The target is a MobA-like NTP transferase domain-containing protein from Gammaproteobacteria.

Target sequence: MTADDVVVLVLAAGRSRRFGRDKRTARLADGRPLLAATRESVSRTYPLQRLILREGEGPASLGLSPSVPYWRVPSSIREGLGTSLGHAVRTACLDPELAHCRALAIWLGDMPWIAPATSEALLTQARDDTILRPTHDGQPGHPVLFGRTFWPELSNLTGDQGAHELLVRHRERCHHLPVDDPGVLRDVDRPQDLDRSSLRP

Starting nanobody, numbered sequentially along the chain: QVQLVESGGGLVQPRGSLRLSCAASGFDFSKKHMSWYRQAPGKEREMVSTILPDPDLKNYSDSVKGRFTISRDNAKNTVYLHMNSLKPEDTAVYYCNAFGNPDIPWGQGTQVTVSS

This is the structural model for those sequences.
């Protein structure tokens, strides 16, 4: 699969409850805002991405270029990772610009350190009828690639658990790819996580 | 047997109208995302419109928005494309398929020709 066969959904509509403030604009040790750095990591490999924001927001309000493609999760839907993802995937299913895509990747908006080599390895193994995720040190990581076969089911997600139940139901179609990249496990959940050196296991 | 049968194409004058039908069998149509595609000579197949199981959830490519209307009848396992204000650039073979279901084979399609 090539990189232009994949749309990346960058999930940034969640609340930063454990962070204490809006982590999307919090700065990494190198000075970059967290969400911007995460988007840059995506952009190193993937030309097609959609930023998923709260209602009332746009990329400019988060210090991003106003030309960044994005979708809003309506305030009328109950908050929750599954509900937000379900809405985003429904939007992807309806987007004519994405009609050629064979997979979508779910990339959390707080994961700036995933290496390009990981994305290249995932593309080599990705299929339109499988779910693929990287592992590092035996632990499943991110991003998670969902072949196009799974998009209708993803579009019906609700609740707070994201895609977990879907992954359990489709265990036989879920493949793991070992990678030498700790960045697939490293999200920013607390302010001390903003320094990459402090996140080393 | 899983099957999709497109019909309703033909030769039409510019600004004319056509209604395409796609009859589905052998799968649970009412739960599928259904799409219309078209393929002009020498071009790749492109998506024209998509409709979800909730028939109020639908969208169109920019080239047909405002001119074409997609609809579905779950009791008849049929998806429709109402084409108005037809242009020569709409000339193509039109296909339906279930979005995200590579195991559902393509039908023969239905030819739409808009005279220049």

All structures and binding effects described here are inferred by computation, not observed in experiments.

Round 1 mutates the binder's glycine 100 to glutamate in CDR3, where the glycine grazes target Arg148 and Thr149. With this mutation in place, the binder is predicted to underperform the starting design, which remains the working design. The variant has no reliable pose. Although an arginine is nearby, the site may lack room for a side chain, or the loop may need glycine's flexibility.

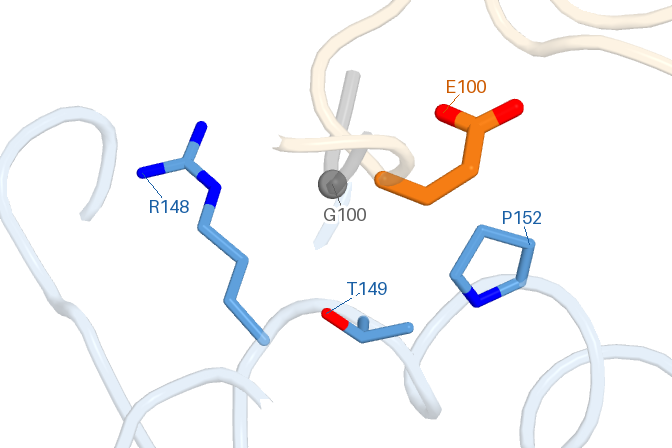
Glycine 100 to glutamate, overlaid on the earlier pose near target Arg148, Thr149 and Pro152, with the old side chain gray, the new one orange and target residues blue. Only one of the repeated predictions is pictured each time, with dashes for its possible hydrogen bonds; the description keeps to bonds found in a majority of the models.

Round 2 changes leucine 57 to methionine and lysine 58 to threonine in CDR2. Both original residues brush target Leu94, and Leu57 also brushes target Arg90. The predicted outcome is a loss of binding, and the pair is dropped. Such marginal contacts do not explain the loss.

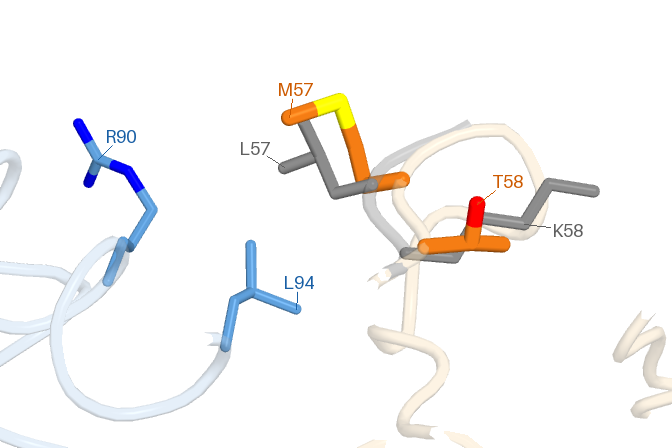
Leucine 57 to methionine and lysine 58 to threonine, overlaid on the earlier pose beside target Arg90 and Leu94.

Round 3 combines lysine 31 to aspartate, leucine 57 to methionine, phenylalanine 99 to asparagine and asparagine 101 to leucine. Phe99 rests against target Cys93, Arg148 and Trp151, Leu57 lightly meets target Arg90 and Leu94, and the other two make no lasting contact. The variant's predicted affinity increases greatly, and it becomes the working design.

Asn99 hydrogen-bonds to the backbone of target Cys93 and engages target Arg148 through both its side chain and its backbone. Leu101 covers target Thr149 and Pro152, Met57 lies against target Arg90, and the unchanged Pro102 reaches target Asp128. Asp31 stays clear of the target. A polar anchor with nonpolar packing beside it plausibly explains the gain, but this round cannot apportion the credit.

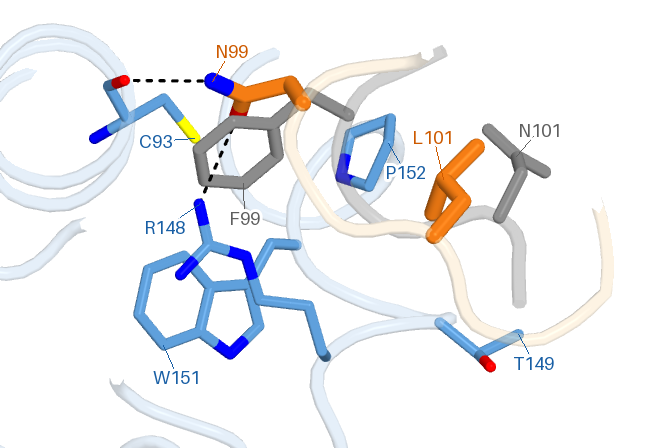
Phenylalanine 99 to asparagine and asparagine 101 to leucine, with target Cys93, Arg148, Thr149, Trp151 and Pro152.

Round 4 introduces lysine 58 to threonine alone, at a residue that only skims target Leu94. The predicted effect on binding is strongly unfavorable, so Lys58 stays. No dependable pose emerges. A β-branched residue might disturb CDR2 in this setting, but the contacts offer no explanation.

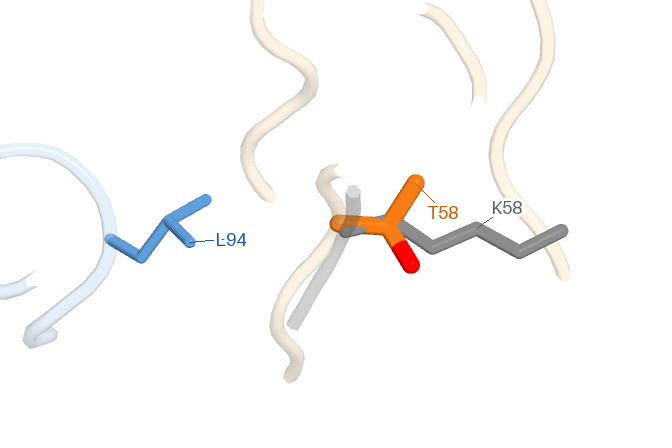
Lysine 58 to threonine beside target Leu94.

Round 5 changes leucine 52 to threonine, asparagine 59 to leucine, asparagine 99 to glycine and leucine 101 to phenylalanine. Leu52 contacts target Arg90 and Leu94, Asn59 packs against that leucine and hydrogen-bonds to its backbone, and Asn99 and Leu101 hold their round 3 contacts. If these mutations are introduced, binding is expected to weaken sharply, and none is kept. Losing both hydrogen-bonding amides is a plausible cause, though the packing changes may contribute.

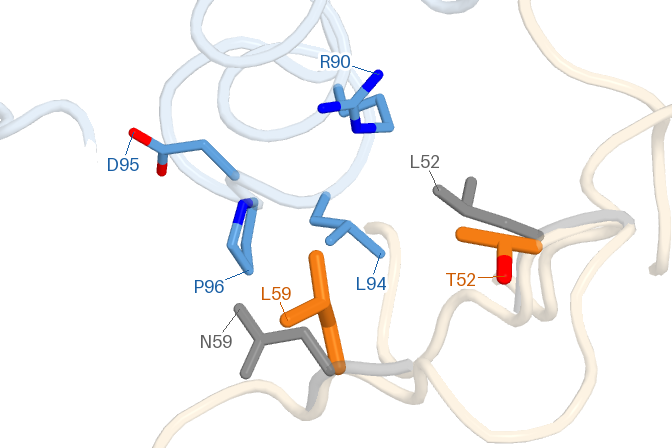
Asparagine 59 to leucine and leucine 52 to threonine, overlaid on the earlier pose near target Arg90, Leu94, Asp95 and Pro96.

Round 6 pairs glycine 100 to serine with leucine 101 to glutamine. The glycine is just within reach of target Arg148, and the leucine covers target Thr149 and Pro152. Much weaker binding is computed, leaving the working design unchanged. Glutamine may suit the proline's nonpolar ring poorly, and serine may constrain the loop.

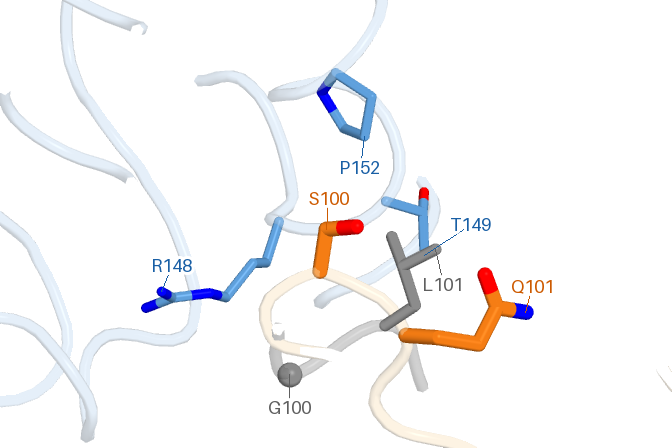
Leucine 101 to glutamine and glycine 100 to serine, with target Arg148, Thr149 and Pro152.

Round 7 reverts asparagine 99 to phenylalanine, replacing the residue that hydrogen-bonds to target Cys93 and Arg148. With phenylalanine restored, the binder is predicted to fall far short of the working design, and Asn99 is retained. This single mutation shows that the round 3 design depends on the asparagine, probably because an aromatic ring cannot replace the amide's hydrogen bonds.

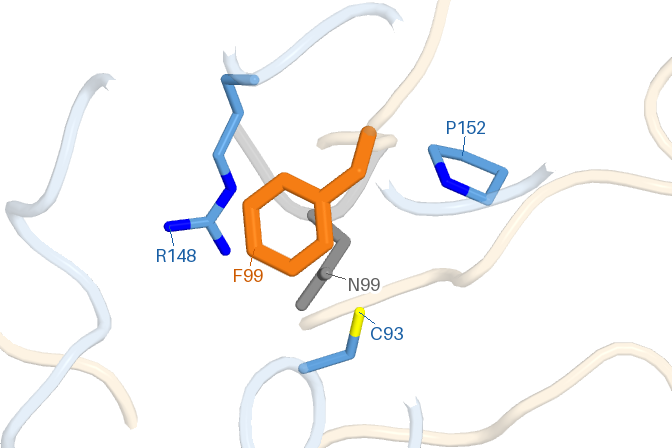
Asparagine 99 to phenylalanine, overlaid on the earlier pose among target Cys93, Arg148 and Pro152.

Round 8 changes leucine 52 to isoleucine and asparagine 99 to glutamine, at the residues contacting target Arg90 and Leu94 and target Cys93 and Arg148, respectively. The modelled outcome is a large loss of binding, and both are discarded. Each mutation preserves chemistry but alters branching or length, suggesting that at least one site requires a precise shape.

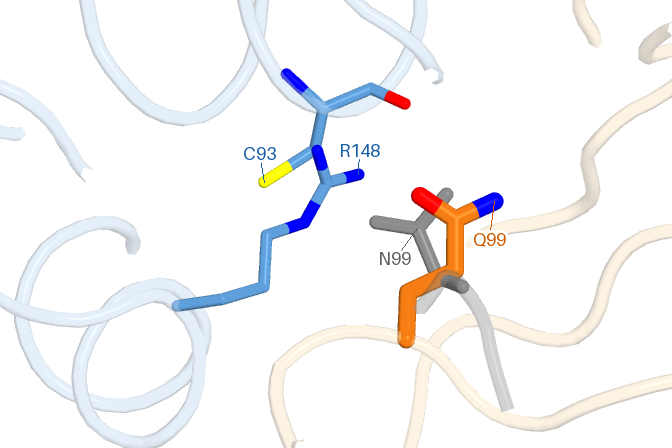
Asparagine 99 to glutamine, overlaid on the earlier pose with target Cys93 and Arg148.

Round 9 combines histidine 33 to phenylalanine in CDR1 with lysine 58 to threonine. His33 sits against target Cys93 and Pro152 and hydrogen-bonds to target Ser155, while Lys58 grazes target Leu94. The variant's predicted affinity increases, and both mutations enter the working design.

Phe33 keeps only the Cys93 contact, Thr58 has no steady partner, and Met57 leaves target Arg90, so added contacts do not account for the gain. The variant differs from that of round 4 only at position 33, which points to phenylalanine as the helpful change when Thr58 is present. Its nonpolar ring may suit the cysteine better.

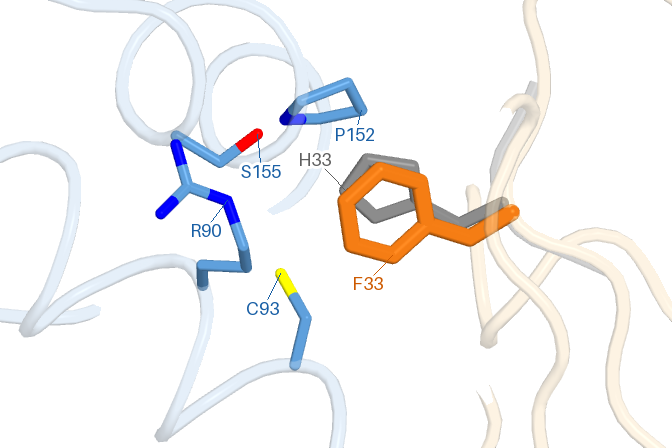
Histidine 33 to phenylalanine, with target Arg90, Cys93, Pro152 and Ser155.

Round 10 changes asparagine 59 to methionine and proline 102 to glutamate. Asn59 hydrogen-bonds to the backbone of target Leu94, and Pro102 lies against target Asp128, Arg148 and Thr149. The computed effect on binding is highly unfavorable, and neither is adopted. Methionine cannot reproduce the amide's bond, while glutamate may loosen CDR3 or repel Asp128.

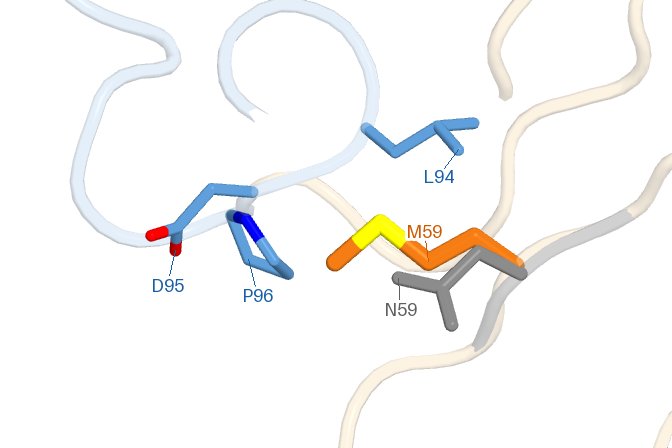
Asparagine 59 to methionine, overlaid on the earlier pose beside target Leu94, Asp95 and Pro96.

Round 11 changes leucine 101 to tyrosine and proline 102 to arginine. Together, the original residues cover target Asp128, Arg148, Thr149 and Pro152. If both are replaced, binding is predicted to weaken greatly, so they stay. Arginine could in principle pair with Asp128, but no credible pose results. Added bulk or the loss of proline's rigidity may be responsible.

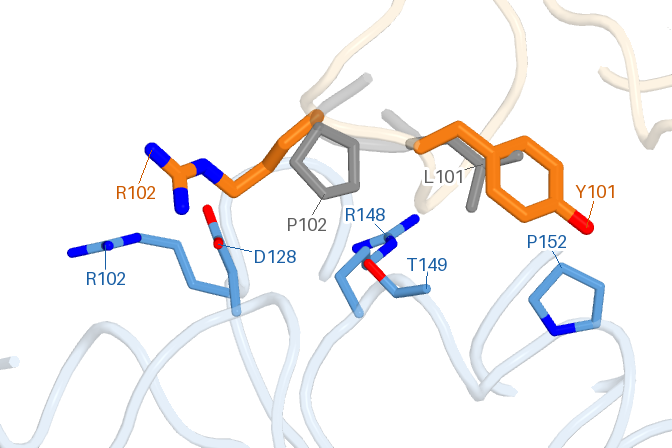
Leucine 101 to tyrosine and proline 102 to arginine, overlaid on the earlier pose near target Arg102, Asp128, Arg148, Thr149 and Pro152.

Round 12 introduces lysine 32 to phenylalanine, methionine 57 to leucine, asparagine 99 to glycine and leucine 101 to asparagine. The first two residues have no stable contact, whereas Asn99 bridges target Cys93 and Arg148 and Leu101 meets target Thr149 and Pro152. Far weaker binding is computed, and the set is dropped. Removing the CDR3 anchor and its neighboring packing is the likeliest cause.

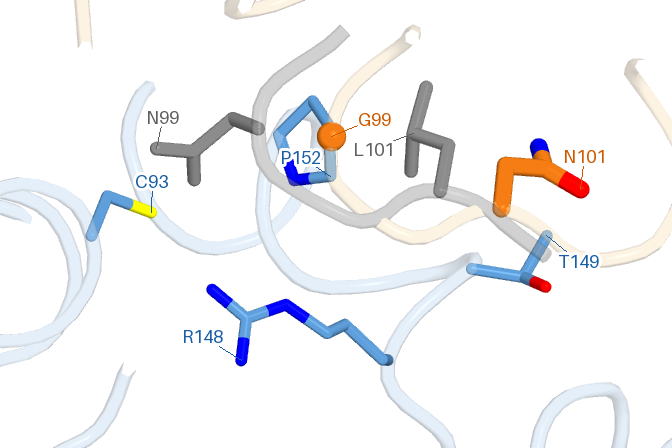
Asparagine 99 to glycine and leucine 101 to asparagine, with target Cys93, Arg148, Thr149 and Pro152.

Round 13 changes phenylalanine 33 to methionine and glycine 100 to methionine. Phe33 contacts target Cys93, and Gly100 brushes target Arg148. With both in place, the binder is expected to trail the working design by a wide margin, and neither is kept. Position 100 may again resist a side chain, or position 33 may need a flat ring.

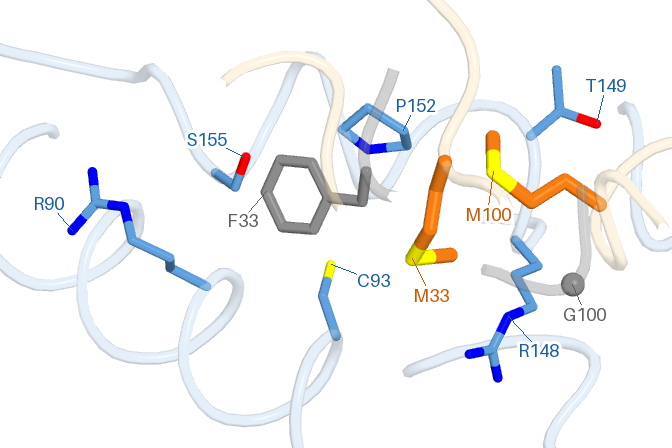
Phenylalanine 33 and glycine 100 each changed to methionine, with target Arg90, Cys93, Arg148, Thr149, Pro152 and Ser155.

Round 14 combines phenylalanine 33 to methionine, threonine 50 to tyrosine, glycine 100 to aspartate and proline 102 to tryptophan. Phe33 meets target Cys93, Thr50 meets target Leu94, Gly100 skims target Arg148, and Pro102 spans target Asp128, Arg148 and Thr149. The predicted outcome is a severe loss of binding, and the working design stands. Two large aromatics may crowd the interface, although no mutation is isolated.

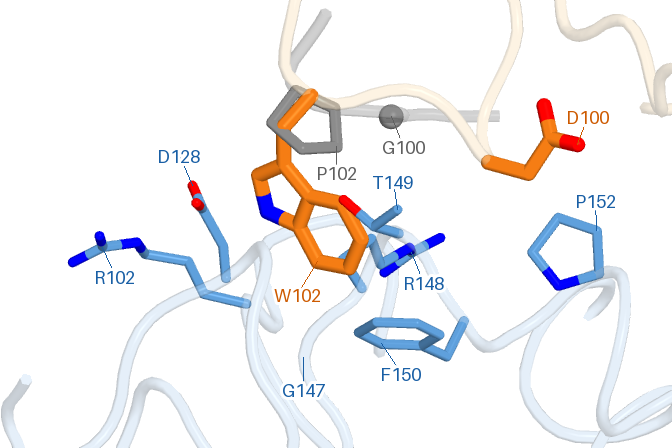
Proline 102 to tryptophan and glycine 100 to aspartate, overlaid on the earlier pose near target Arg102, Asp128, Arg148, Thr149, Phe150 and Pro152.

Round 15 changes aspartate 28 to threonine, aspartate 31 to lysine, asparagine 99 to phenylalanine and leucine 101 to asparagine. Neither aspartate steadily touches the target, while Asn99 and Leu101 engage target Cys93, Arg148, Thr149 and Pro152 between them. The variant's predicted affinity decreases steeply, and it is set aside. In light of round 7, losing Asn99 could be enough to explain this.

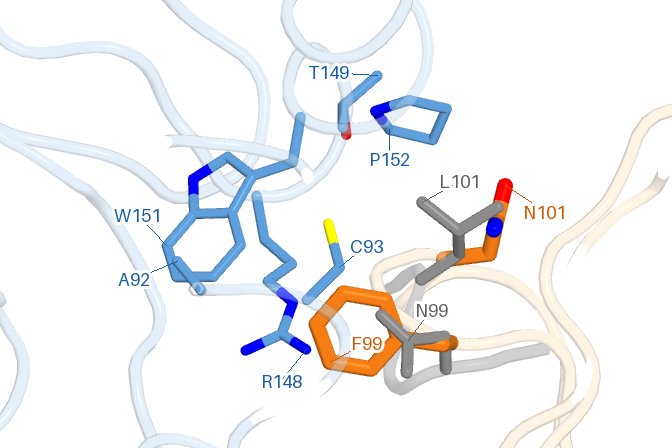
Asparagine 99 to phenylalanine and leucine 101 to asparagine, overlaid on the earlier pose near target Ala92, Cys93, Arg148, Thr149, Trp151 and Pro152.

Round 16 mutates proline 53 to threonine, at a CDR2 position with no persistent target contact. The predicted effect on binding is favorable, and the mutation is carried forward. Thr53 also stays off the target, but Phe33 now packs against target Ser155 and Met57 returns to target Arg90. Releasing proline's backbone constraint may let the loops settle closer.

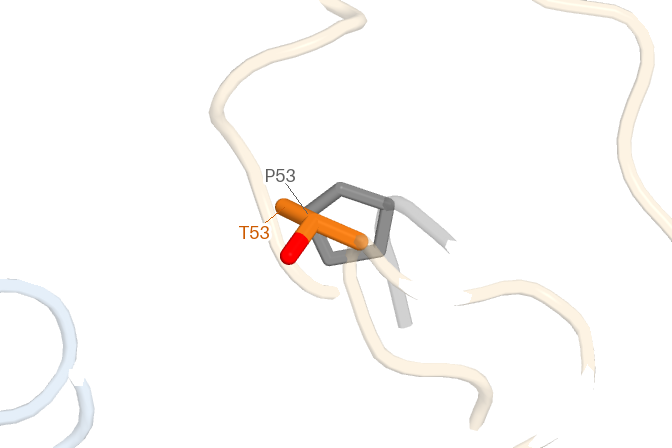
Proline 53 to threonine, with no target residue near enough to be drawn.

The round 16 variant is the best design overall, with a confidently modelled interface and far stronger predicted binding than the start. It carries Asp31, Phe33, Thr53, Met57, Thr58, Asn99 and Leu101.

Final sequence: QVQLVESGGGLVQPRGSLRLSCAASGFDFSDKFMSWYRQAPGKEREMVSTILTDPDMTNYSDSVKGRFTISRDNAKNTVYLHMNSLKPEDTAVYYCNANGLPDIPWGQGTQVTVSS

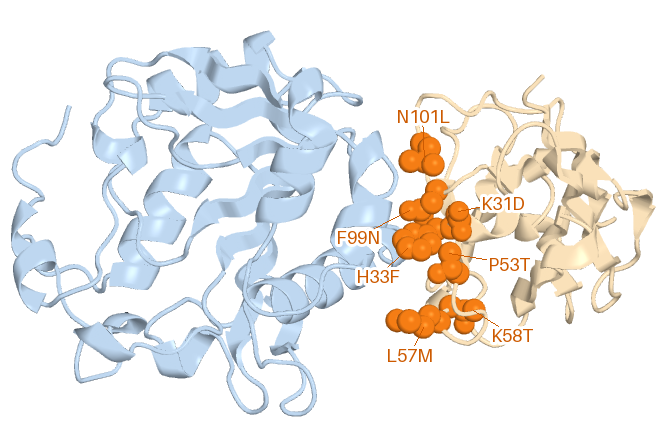
The final complex, with the target pale blue, the binder pale orange and side chains that differ from the start as orange spheres.

The predictions favor a binder that combines short hydrogen-bonding amides with closely fitted nonpolar packing. The best-supported requirement is asparagine at binder position 99, linking the backbone of target Cys93 to target Arg148. Binder Asn59 bonds to the backbone of target Leu94, with Thr50 and Leu52 packed around that residue and Leu52 and Met57 against target Arg90. Phe33 supplies a flat ring against target Cys93, Pro152 and Ser155, while Leu101 and Pro102 provide compact cover for target Thr149, Pro152 and Asp128. Framework residues Met47 and Ser61 rest on the target loop bearing Pro96 and Ala99.

The predictions also favor threonine over proline at binder position 53 and glycine at 100. They argue against replacing either asparagine, placing polar or aromatic residues at 101, putting charged or bulky residues at 102, and using Thr58 without Phe33. Most of these cautions rest on combined mutations and are less certain than the preference for Asn99.